# Side-chain replacements in an antibody Fv against a mercuric ion binding protein

The antibody Fv covered a surface formed by two helices and the adjoining loops of a mercuric ion binding protein from Alcaligenaceae. This patch combined a cysteine pair and hydrophobic side chains with threonines and lysines. Nothing here was measured: all structures and effects on binding were computed.

Target sequence: MNRLKHLVFALCLWPFMAFGAEPSAQSVTIHIEGMTCSLCVTAINKALRSLPEVEKAKASLKNNEAVVIVPEGYPLETLLAEIEKTGYQGTIRSVAPVAASAGGKS

Starting design: VH: QVQLVESGGGLVKPGGSLRLSCAASGFTINILQPSWVRQAPGKGLEWVGRIEFYGDTYTTDYAAPVKGRFTFSRDDSKNTLYLQMSSLKTEDTALYYCTTYKEDESEGGELLSYWGQGTLVTVSS VL: DIQMTQSPSSLSASVGDRVTITCRASQSGVRLLNWYQQKPGKAPKFLIYAAHFLEGGVPSRFRGSGSGTDFTLTISSLQPEDFATYYCQQLYGKTTTFGQGTKVEIK

Computed backbone of the complex, before any changes:
């Protein structure tokens, strides 16, 4: 009388193989020193949204920050360099994982 | 469509006062930085002042030569922006433009610039 | 306040020429460097914001570049409609200033 160990073992392996990792994104919060105007917000948004693979970007006067959605492993210094072209200085405040957005662009 | 029409220019003596109006049509809640820009005859552009909106409130900023003499304000009931000028000097003689920006969200955040035709202020004794 | 000095103050050029206009700040801290075009008797027209972004409908022969204290507007192949006066504008703190202007005239 053979035990069910072999069937249970096979079933456990199959679900793990079916759940492959999906591409992931990260939310980057950037502090932007001296962003004091609505036109400033528009320029920061345009600069960040012009970069390849930036999924979403939104600058905010209220918090003096921009929130940028990019692929995991994206070179964050590229975000800061693009902000610098507008005349502002950006500093990475935080990075957090998010679920990748299907087909979305900012 | 946003259209801006300035009025209230004219001849005034030094030390006098004048109020410029900028009547707007097609205004929406997403206009950016309503401003006054002036140009003396045969000279370049000079920024005078602006309104910045923060939610339901606003602040004003002025160029140094006019700070304390000019007041930028808004009357929402008339969809009109005002530049109150006092203690006028001959160097304030210029064509005064009202200008604003609008973000066009359908174009991925493109800025659109709107200018009036200007109203002439002459400060002369 | 930051002063913006444009160079040259005027120039003569022919259709098809490459034209370069510079705008230099008196100190660092310049933000939102913009460019405007103005024809006689007309209100200024917005061309470029934040040093290098073209406003919609601006022909691709216009290009803005630069950072820090030195900024450039380039017209790669001058057209008849490009004869005008050009202004840079910058933001510093809560104020903004224009350069003195550069007049581009037909040769």
């Amino acid at each position: 009388m053979n035990r069910l160990k072999h069937l249970v073992f096979a079933l456990c392996l199959w679900p793990f193989m079916a759940f492959g990792a999906e591409p992931s994104a990260q939310s980057v919060t950037i502090h932007i020193e001296g962003m004091t105007c609505s036109l400033c917000v528009t320029a920061i948004n345009k600069a960040l949204r012009s970069l390849p693979e930036v999924e979403k970007a939104k600058a905010s006067l209220k918090n003096n920050e921009a929130v940028v959605i990019v692929p995991e492993g994206y070179p964050l210094e590229t975000l800061l360099a693009e902000i610098e072209k507008t005349g502002y200085q950006g500093t990475i405040r935080s990075v957090a994982p998010v679920a990748a957005s299907a087909g979305g662009k900012s | 469509q946003v259209q801006l029409v300035e009025s209230g220019g004219g001849l005034v003596k030094p030390g006098g006062s004048l109020r410029l109006s900028c009547a707007a049509s097609g205004f929406t809640i997403n206009i950016l930085q309503p401003s006054w820009v002036r140009q003396a005859p045969g000279k370049g552009l000079e920024w005078v002042g602006r309104i910045e909106f923060y939610g339901d409130t606003y602040t004003t900023d002025y160029a140094a030569p006019v700070k304390g003499r000019f007041t930028f304000s808004r009357d929402d009931s008339k969809n009109t922006l005002y530049l109150q000028m006092s203690s006028l000097k001959t160097e304030d003689t210029a064509l005064y433009y009202c200008t604003t920006y609008k973000e066009d969200e359908s174009e991925g955040g493109e800025l659109l610039s709107y200018w009036g035709q200007g109203t002439l202020v002459t400060v002369s004794s | 306040d930051i002063q913006m000095t444009q160079s040259p103050s005027s120039l003569s050029a022919s259709v098809g020429d490459r034209v370069t206009i510079t705008c230099r700040a008196s100190q660092s801290g310049v933000r939102l460097l913009n460019w405007y075009q103005q024809k006689p008797g007309k209100a200024p027209k917005f061309l470029i914001y934040a040093a290098h972004f073209l406003e919609g409908g601006v022909p691709s022969r216009f290009r803005g570049s630069g950072s820090g204290t030195d900024f450039t507007l380039t017209i790669s192949s001058l057209q008849p409609e490009d004869f005008a006066t050009y202004y840079c504008q910058q933001l510093y703190g809560k104020t903004t200033t224009f350069g003195q202007g550069t007049k581009v005239e037909i040769k």

Numbering runs sequentially along each chain, not by an antibody scheme. Binder residues are marked VH or VL, and unmarked residues belong to the target. Each variant was compared with the parent sequence, the best design up to that point.

## 1. VL A51V

VL Ala51, in CDR-L2, only grazed Lys85. With valine, predicted affinity was essentially unchanged. The larger side chain brushed Thr86 instead, apparently exchanging one marginal contact for another, and was not kept.

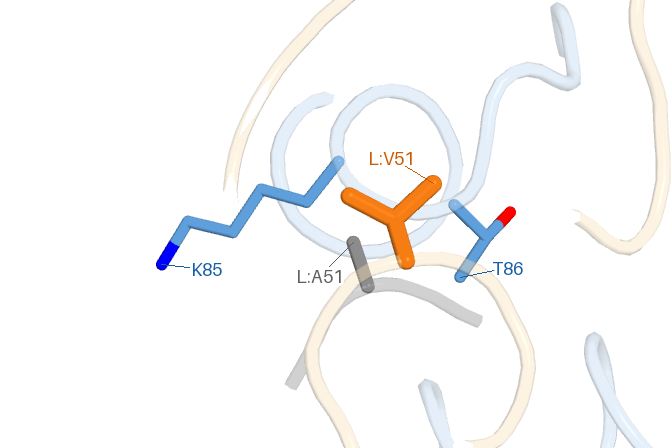
VL A51V near Lys85 and Thr86, with the old side chain in gray, the new one in orange and target residues in blue. Only one of the repeated predictions is pictured each time, with dashes for its possible hydrogen bonds; the discussion ignores those that don't recur across predictions.

## 2. VL F53M

VL Phe53, also in CDR-L2, lay against helix residues Lys46 and Ala47. The predicted effect of methionine was neutral, and the parent sequence stood. Both contacts persisted, suggesting that this site did not require an aromatic ring.

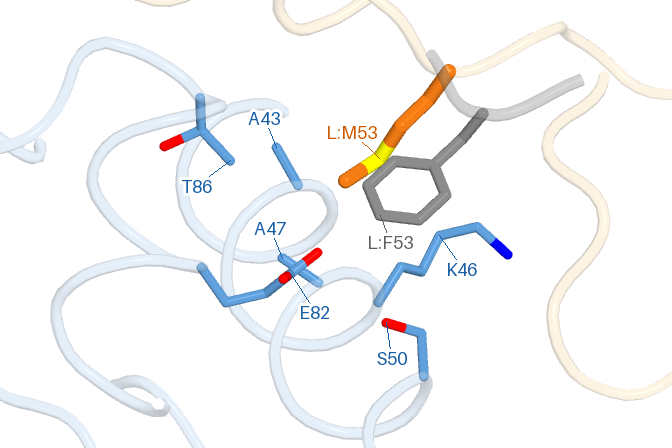
VL F53M beside Lys46 and Ala47.

## 3. VH E52L

VH Glu52, in CDR-H2, touched Cys37 and hydrogen-bonded to the side chain and backbone of Ser38. Leucine left predicted affinity about level and was not adopted. It could not form those bonds and only skimmed Thr36, Cys37 and Ser38. New interactions may have compensated, including a hydrogen bond from VH Arg50 to the Thr36 backbone and a salt bridge from VH Glu103 to Arg49.

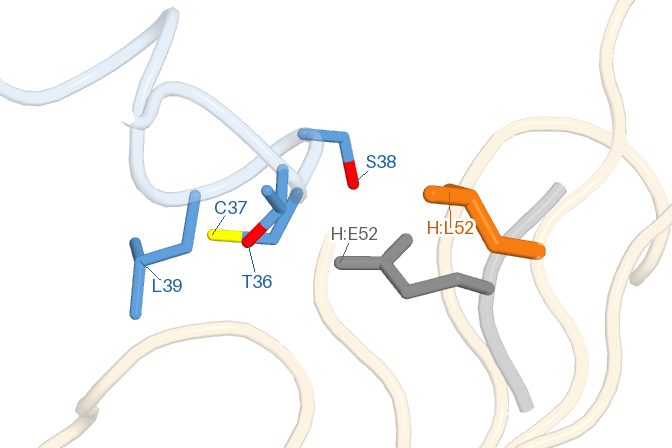
VH E52L near Thr36, Cys37 and Ser38.

## 4. VL F53W

Tryptophan replaced the VL Phe53 ring that covered Lys46 and Ala47. There was no clear predicted gain or loss, so phenylalanine stayed. The larger ring met the same residues, and its extra surface apparently found no further partner.

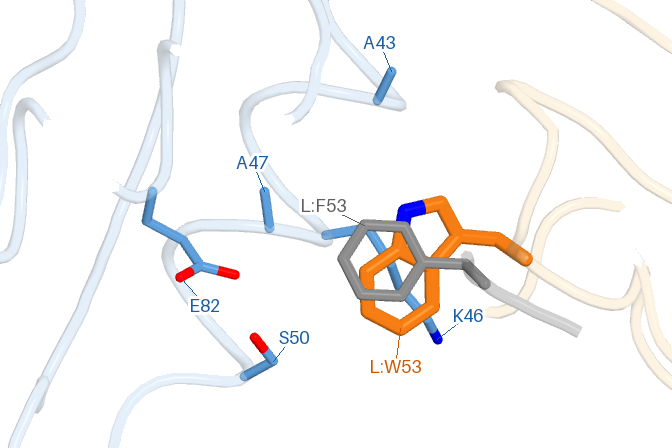
VL F53W beside Lys46 and Ala47.

## 5. VL V30P

VL Val30, in CDR-L1, made only glancing contact with Gly87. Predicted affinity rose sharply with proline, and this variant became the parent sequence.

VL Pro30 rested against Gly34 and Tyr88. Its neighbor VL Arg31 gave up a hydrogen bond to Gly34 and formed a backbone-to-backbone bond with Gly87, while the VL Gly93 backbone bonded to Thr36. Proline restricts backbone rotation, so it may have held CDR-L1 in a shape that matched these target loops.

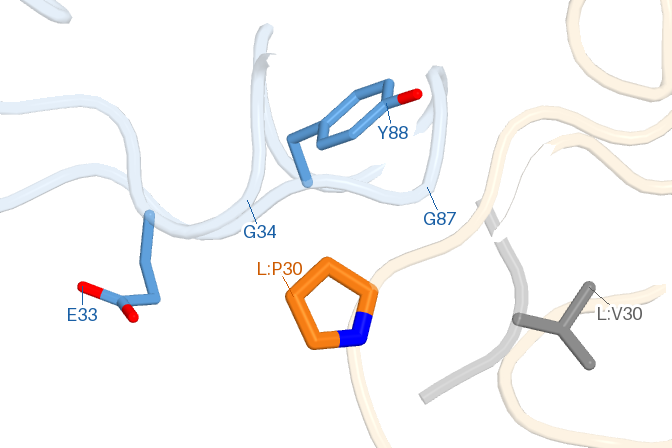
VL V30P near Gly34, Gly87 and Tyr88, with the old binder laid onto the new pose.

## 6. VL L32V

VL Leu32, in CDR-L1, contacted Leu39, Cys40 and Tyr88, and its backbone hydrogen-bonded to Tyr88. Valine was predicted to weaken binding and was dropped. It still touched Cys40 and Tyr88, but the Leu39 contact and the hydrogen bond disappeared, as did the bond between VL Arg31 and Gly87. The short, branched side chain probably lacked the reach to span this hydrophobic site.

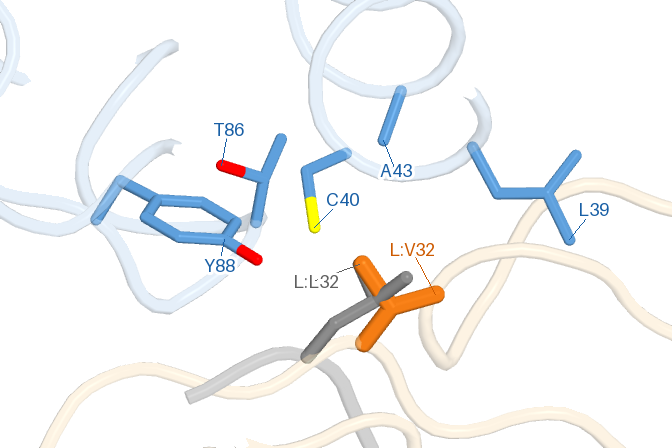
VL L32V among Leu39, Cys40 and Tyr88.

## 7. VL L32M/A51V

This variant replaced both VL Leu32, which met Leu39, Cys40 and Tyr88, and VL Ala51, at the edge of Lys85. The result was a predicted gain, and both replacements were carried forward.

VL Met32 lost Cys40 but retained Leu39, Tyr88 and the backbone hydrogen bond, consistent with a need for reach. VL Val51 now sat against Thr86. Although A51V had been neutral in an earlier parent sequence, L32M was never tested alone, so the gain could be assigned only to the pair.

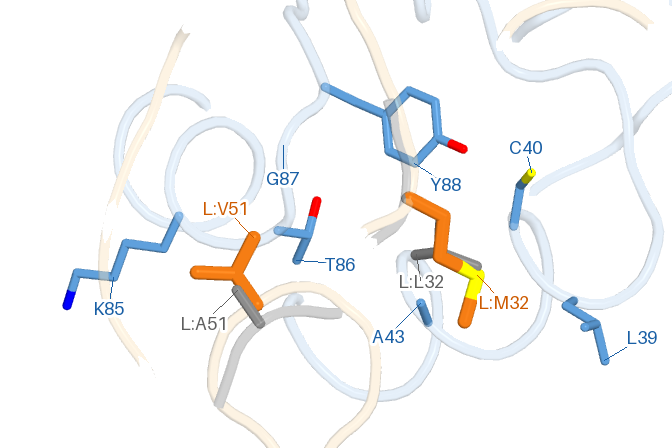
VL L32M/A51V near Leu39, Cys40, Thr86 and Tyr88.

## 8. VH Y101A/VL L91F

VH Tyr101, in CDR-H3, contacted Leu39, and VL Leu91, in CDR-L3, contacted Cys37. Replacing both had a strongly negative predicted effect, and the variant was discarded. No reliable binding pose emerged, so contacts could not explain the loss. Alanine may have left a gap, or phenylalanine may have crowded the interface, but the two effects were not separated.

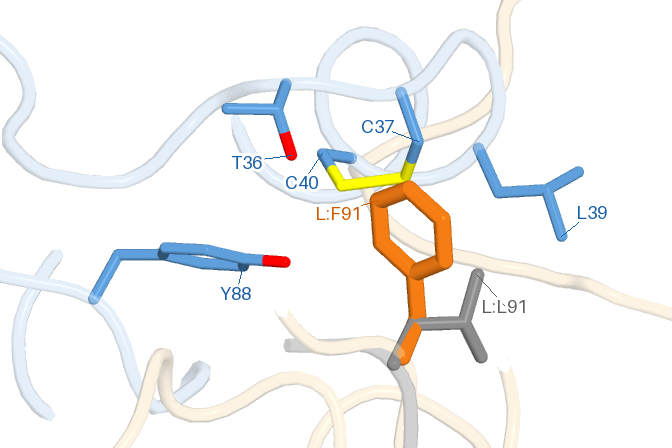
VL L91F near Cys37 and Leu39, with the variant laid onto the earlier design's pose.

## 9. VH G55E

VH Gly55, in CDR-H2, had no consistent contact with the target. Glutamate was predicted to strengthen binding and entered the parent sequence.

VH Glu55 lay against Leu61 and hydrogen-bonded to the backbone of Leu61 and Lys62, while its own backbone also bonded to Lys62. VH Tyr54 gained contact with Ser38, although VH Glu52 lost its bond to that residue's backbone. A carboxylate is a good acceptor for exposed backbone amides, which probably explained the benefit of reaching this loop.

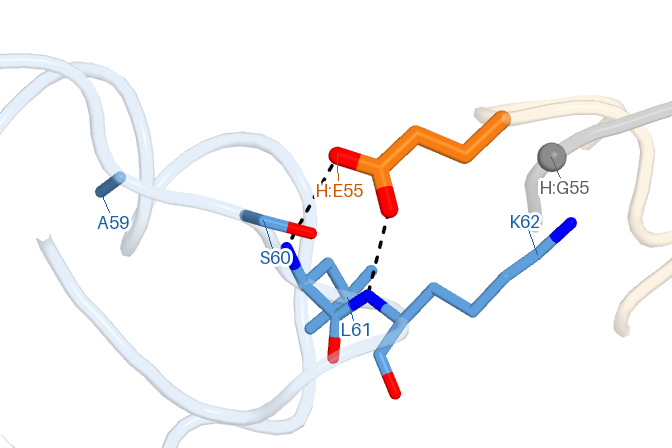
VH G55E beside Ser60, Leu61 and Lys62.

## 10. VH Y54F

VH Tyr54, in CDR-H2, covered Ser38 and Leu61. Removing its hydroxyl made little difference to predicted affinity, and tyrosine was retained. Phenylalanine kept both contacts and added Val41, suggesting that the ring did most of the work.

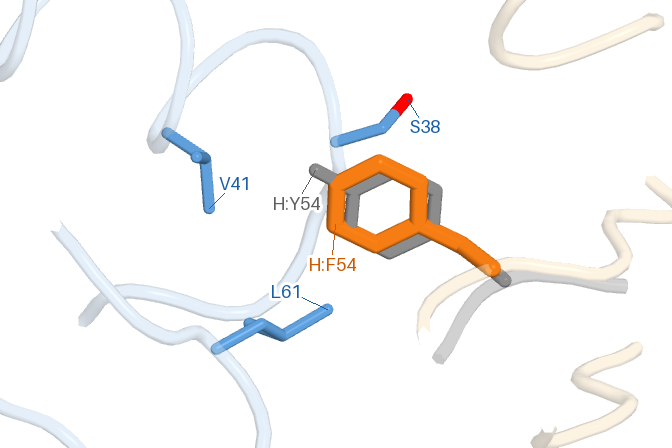
VH Y54F among Ser38, Val41 and Leu61.

## 11. VH Y101L

VH Tyr101 rested on Leu39. With leucine in its place, predicted affinity held steady, and the parent sequence was unchanged. The new side chain also reached Leu39, so an aliphatic group seemed adequate. VH Leu32 and VH Leu111 lost contact with Leu39, perhaps offset by new packing on Cys40, Val41 and Ala43.

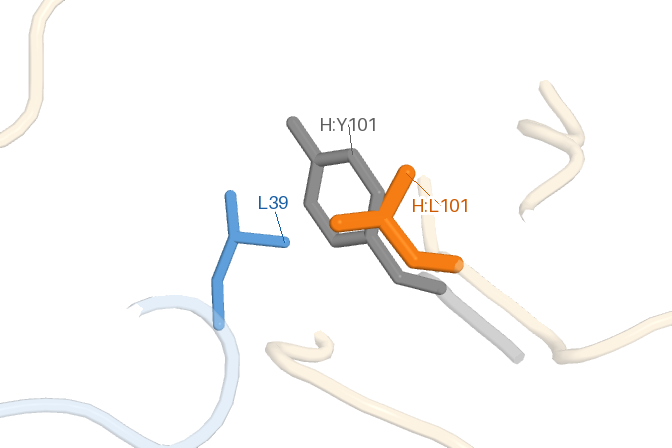
VH Y101L beside Leu39.

## 12. VH D56Y

VH Asp56, in CDR-H2, barely reached Lys62. The predicted effect of tyrosine was negligible, and it was not kept. The ring found no stable partner, and the lost negative charge had apparently contributed little.

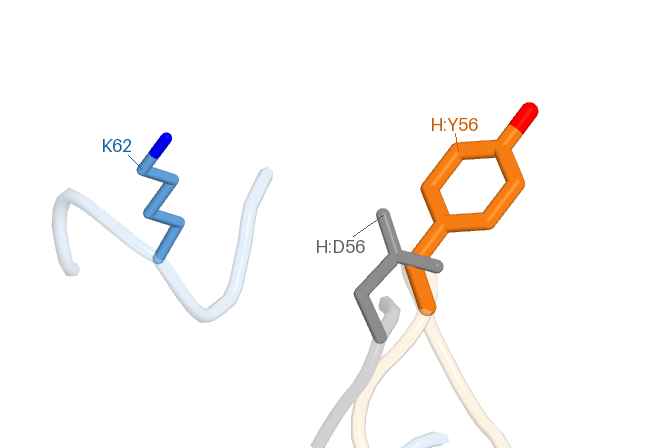
VH D56Y near Lys62.

## 13. VL L91R

VL Leu91 touched both Cys37 and Leu39 in this parent sequence. Predicted affinity fell steeply with arginine, which was rejected. The complex had no dependable pose from which to read contacts. A long, charged side chain was plausibly a poor match for this nonpolar site.

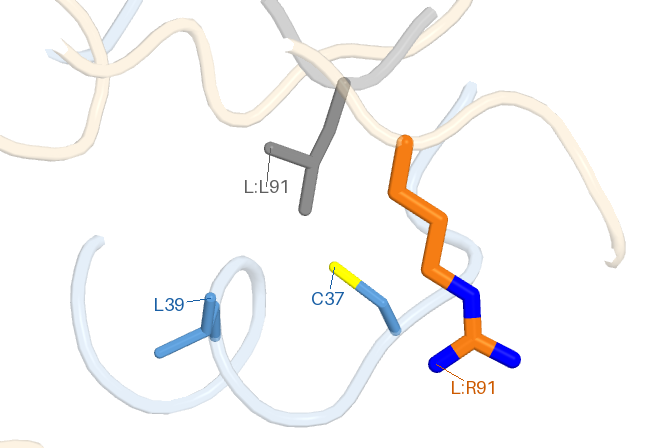
VL L91R near Cys37 and Leu39.

## 14. VH T57E/VL L91R

Here the replacement of VL Leu91, next to Cys37 and Leu39, was combined with one at VH Thr57, a CDR-H2 residue that grazed Lys62. The predicted loss was large, and neither was kept.

VH Glu57 made no lasting contact, and VL Arg91 touched Cys37 alone. VH Leu32 and VH Gln33 also lost Leu39. Since L91R had caused a large predicted loss by itself, it was probably sufficient to explain this one.

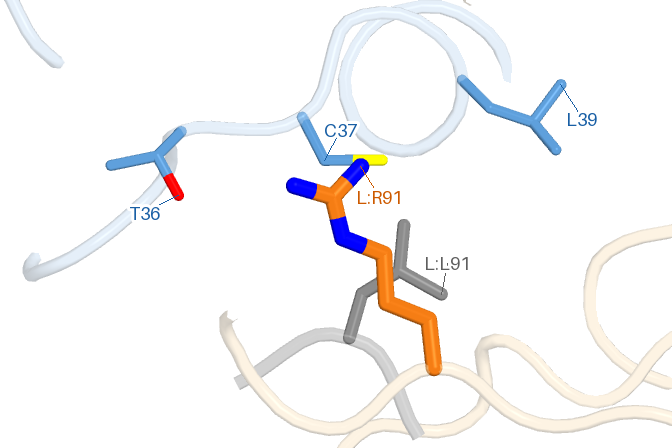
VL L91R near Thr36, Cys37 and Leu39.

## 15. VL L91P

Proline replaced VL Leu91 at its site against Cys37 and Leu39. It was predicted to weaken binding greatly, so leucine remained.

VL Pro91 kept only Leu39. CDR-L1 gained contacts with Thr86 but lost its packing on Gly34 and its hydrogen bonds to Gly87 and Tyr88. Nonpolar character alone thus seemed insufficient, and the position probably depended on the size and shape of leucine.

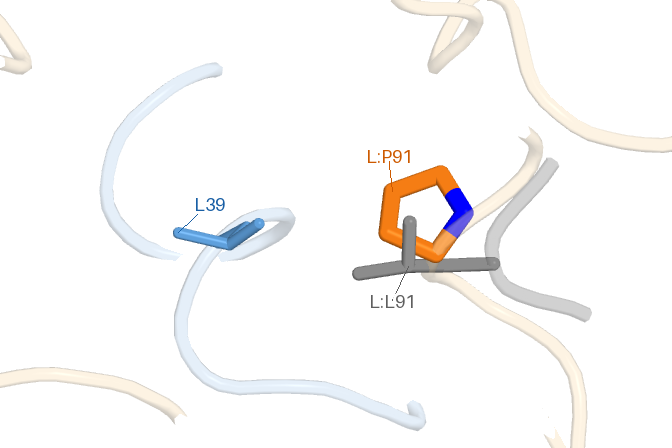
VL L91P beside Leu39, with the old binder laid onto the new pose.

## 16. VH Y54F/T57E

VH Tyr54 contacted Ser38 and Leu61, while VH Thr57 lay at the fringe of Lys62. Replacing the two together had a negative predicted effect, and the parent sequence stood.

VH Phe54 held only Leu61, and VH Glu57 had no steady partner. VH Glu55 lost its bond to the Leu61 backbone, and VH Leu32 and VH Gln33 lost Leu39. Y54F alone had been neutral, which pointed to T57E or the combination. Another negative charge beside VH Glu55 and VH Asp56 may have disturbed the loop.

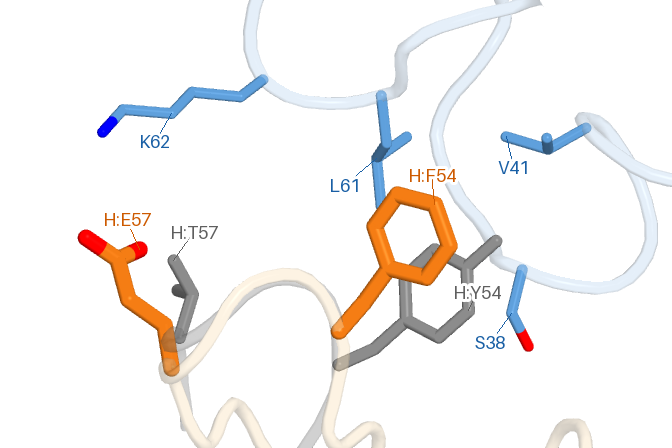
VH Y54F/T57E near Ser38, Leu61 and Lys62.

## 17. VL H52Y

VL His52, in CDR-L2, leaned on Lys85. Tyrosine produced no appreciable change in predicted affinity and was not adopted. It retained Lys85, added Thr86 and hydrogen-bonded to Glu82, so the contacts did not explain the absence of a gain.

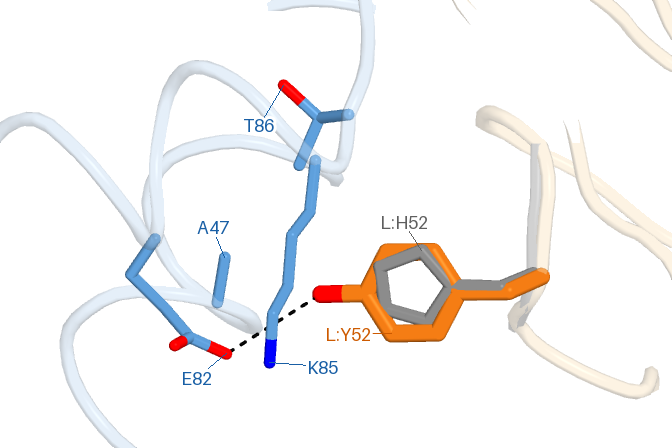
VL H52Y near Glu82, Lys85 and Thr86.

## Final design and target preferences

The best design carried VH G55E and VL V30P/L32M/A51V. Its predicted affinity was far above that of the starting design, and its interface was modelled with confidence.

Final design: VH: QVQLVESGGGLVKPGGSLRLSCAASGFTINILQPSWVRQAPGKGLEWVGRIEFYEDTYTTDYAAPVKGRFTFSRDDSKNTLYLQMSSLKTEDTALYYCTTYKEDESEGGELLSYWGQGTLVTVSS VL: DIQMTQSPSSLSASVGDRVTITCRASQSGPRMLNWYQQKPGKAPKFLIYAVHFLEGGVPSRFRGSGSGTDFTLTISSLQPEDFATYYCQQLYGKTTTFGQGTKVEIK

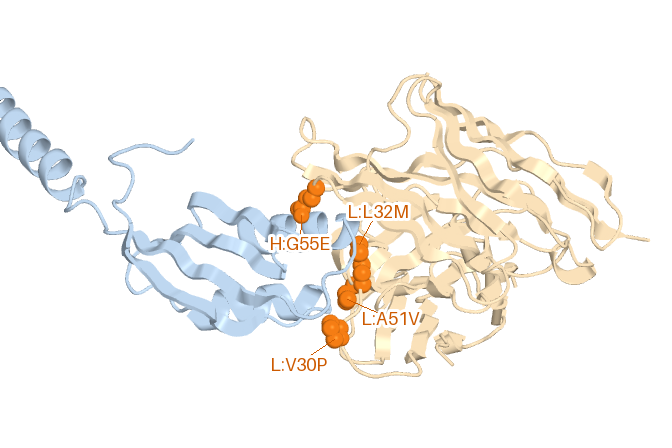
The final complex, with the target in pale blue, the binder in pale orange and side chains that differ from the start as orange spheres.

The predictions favored a hydrophobic core around Cys37, Leu39 and Tyr88. It called for leucine at VL 91, a long nonpolar side chain at VL 32 (methionine, selected together with VL Val51 against Thr86), and tyrosine or leucine at VH 101. On either side, they favored proline at VL 30 against Gly34 and Tyr88, and glutamate at VH 55 to bind the backbone of Leu61 and Lys62.

Either aromatic ring tested served at VH 54, and VL 53 accepted several large hydrophobic side chains over Lys46 and Ala47. The replacements at VH 52, VH 56 and VL 52 offered no predicted advantage. The predictions argued against arginine or proline at VL 91, valine at VL 32, and the combinations VH Y101A/VL L91F and VH Y54F/T57E.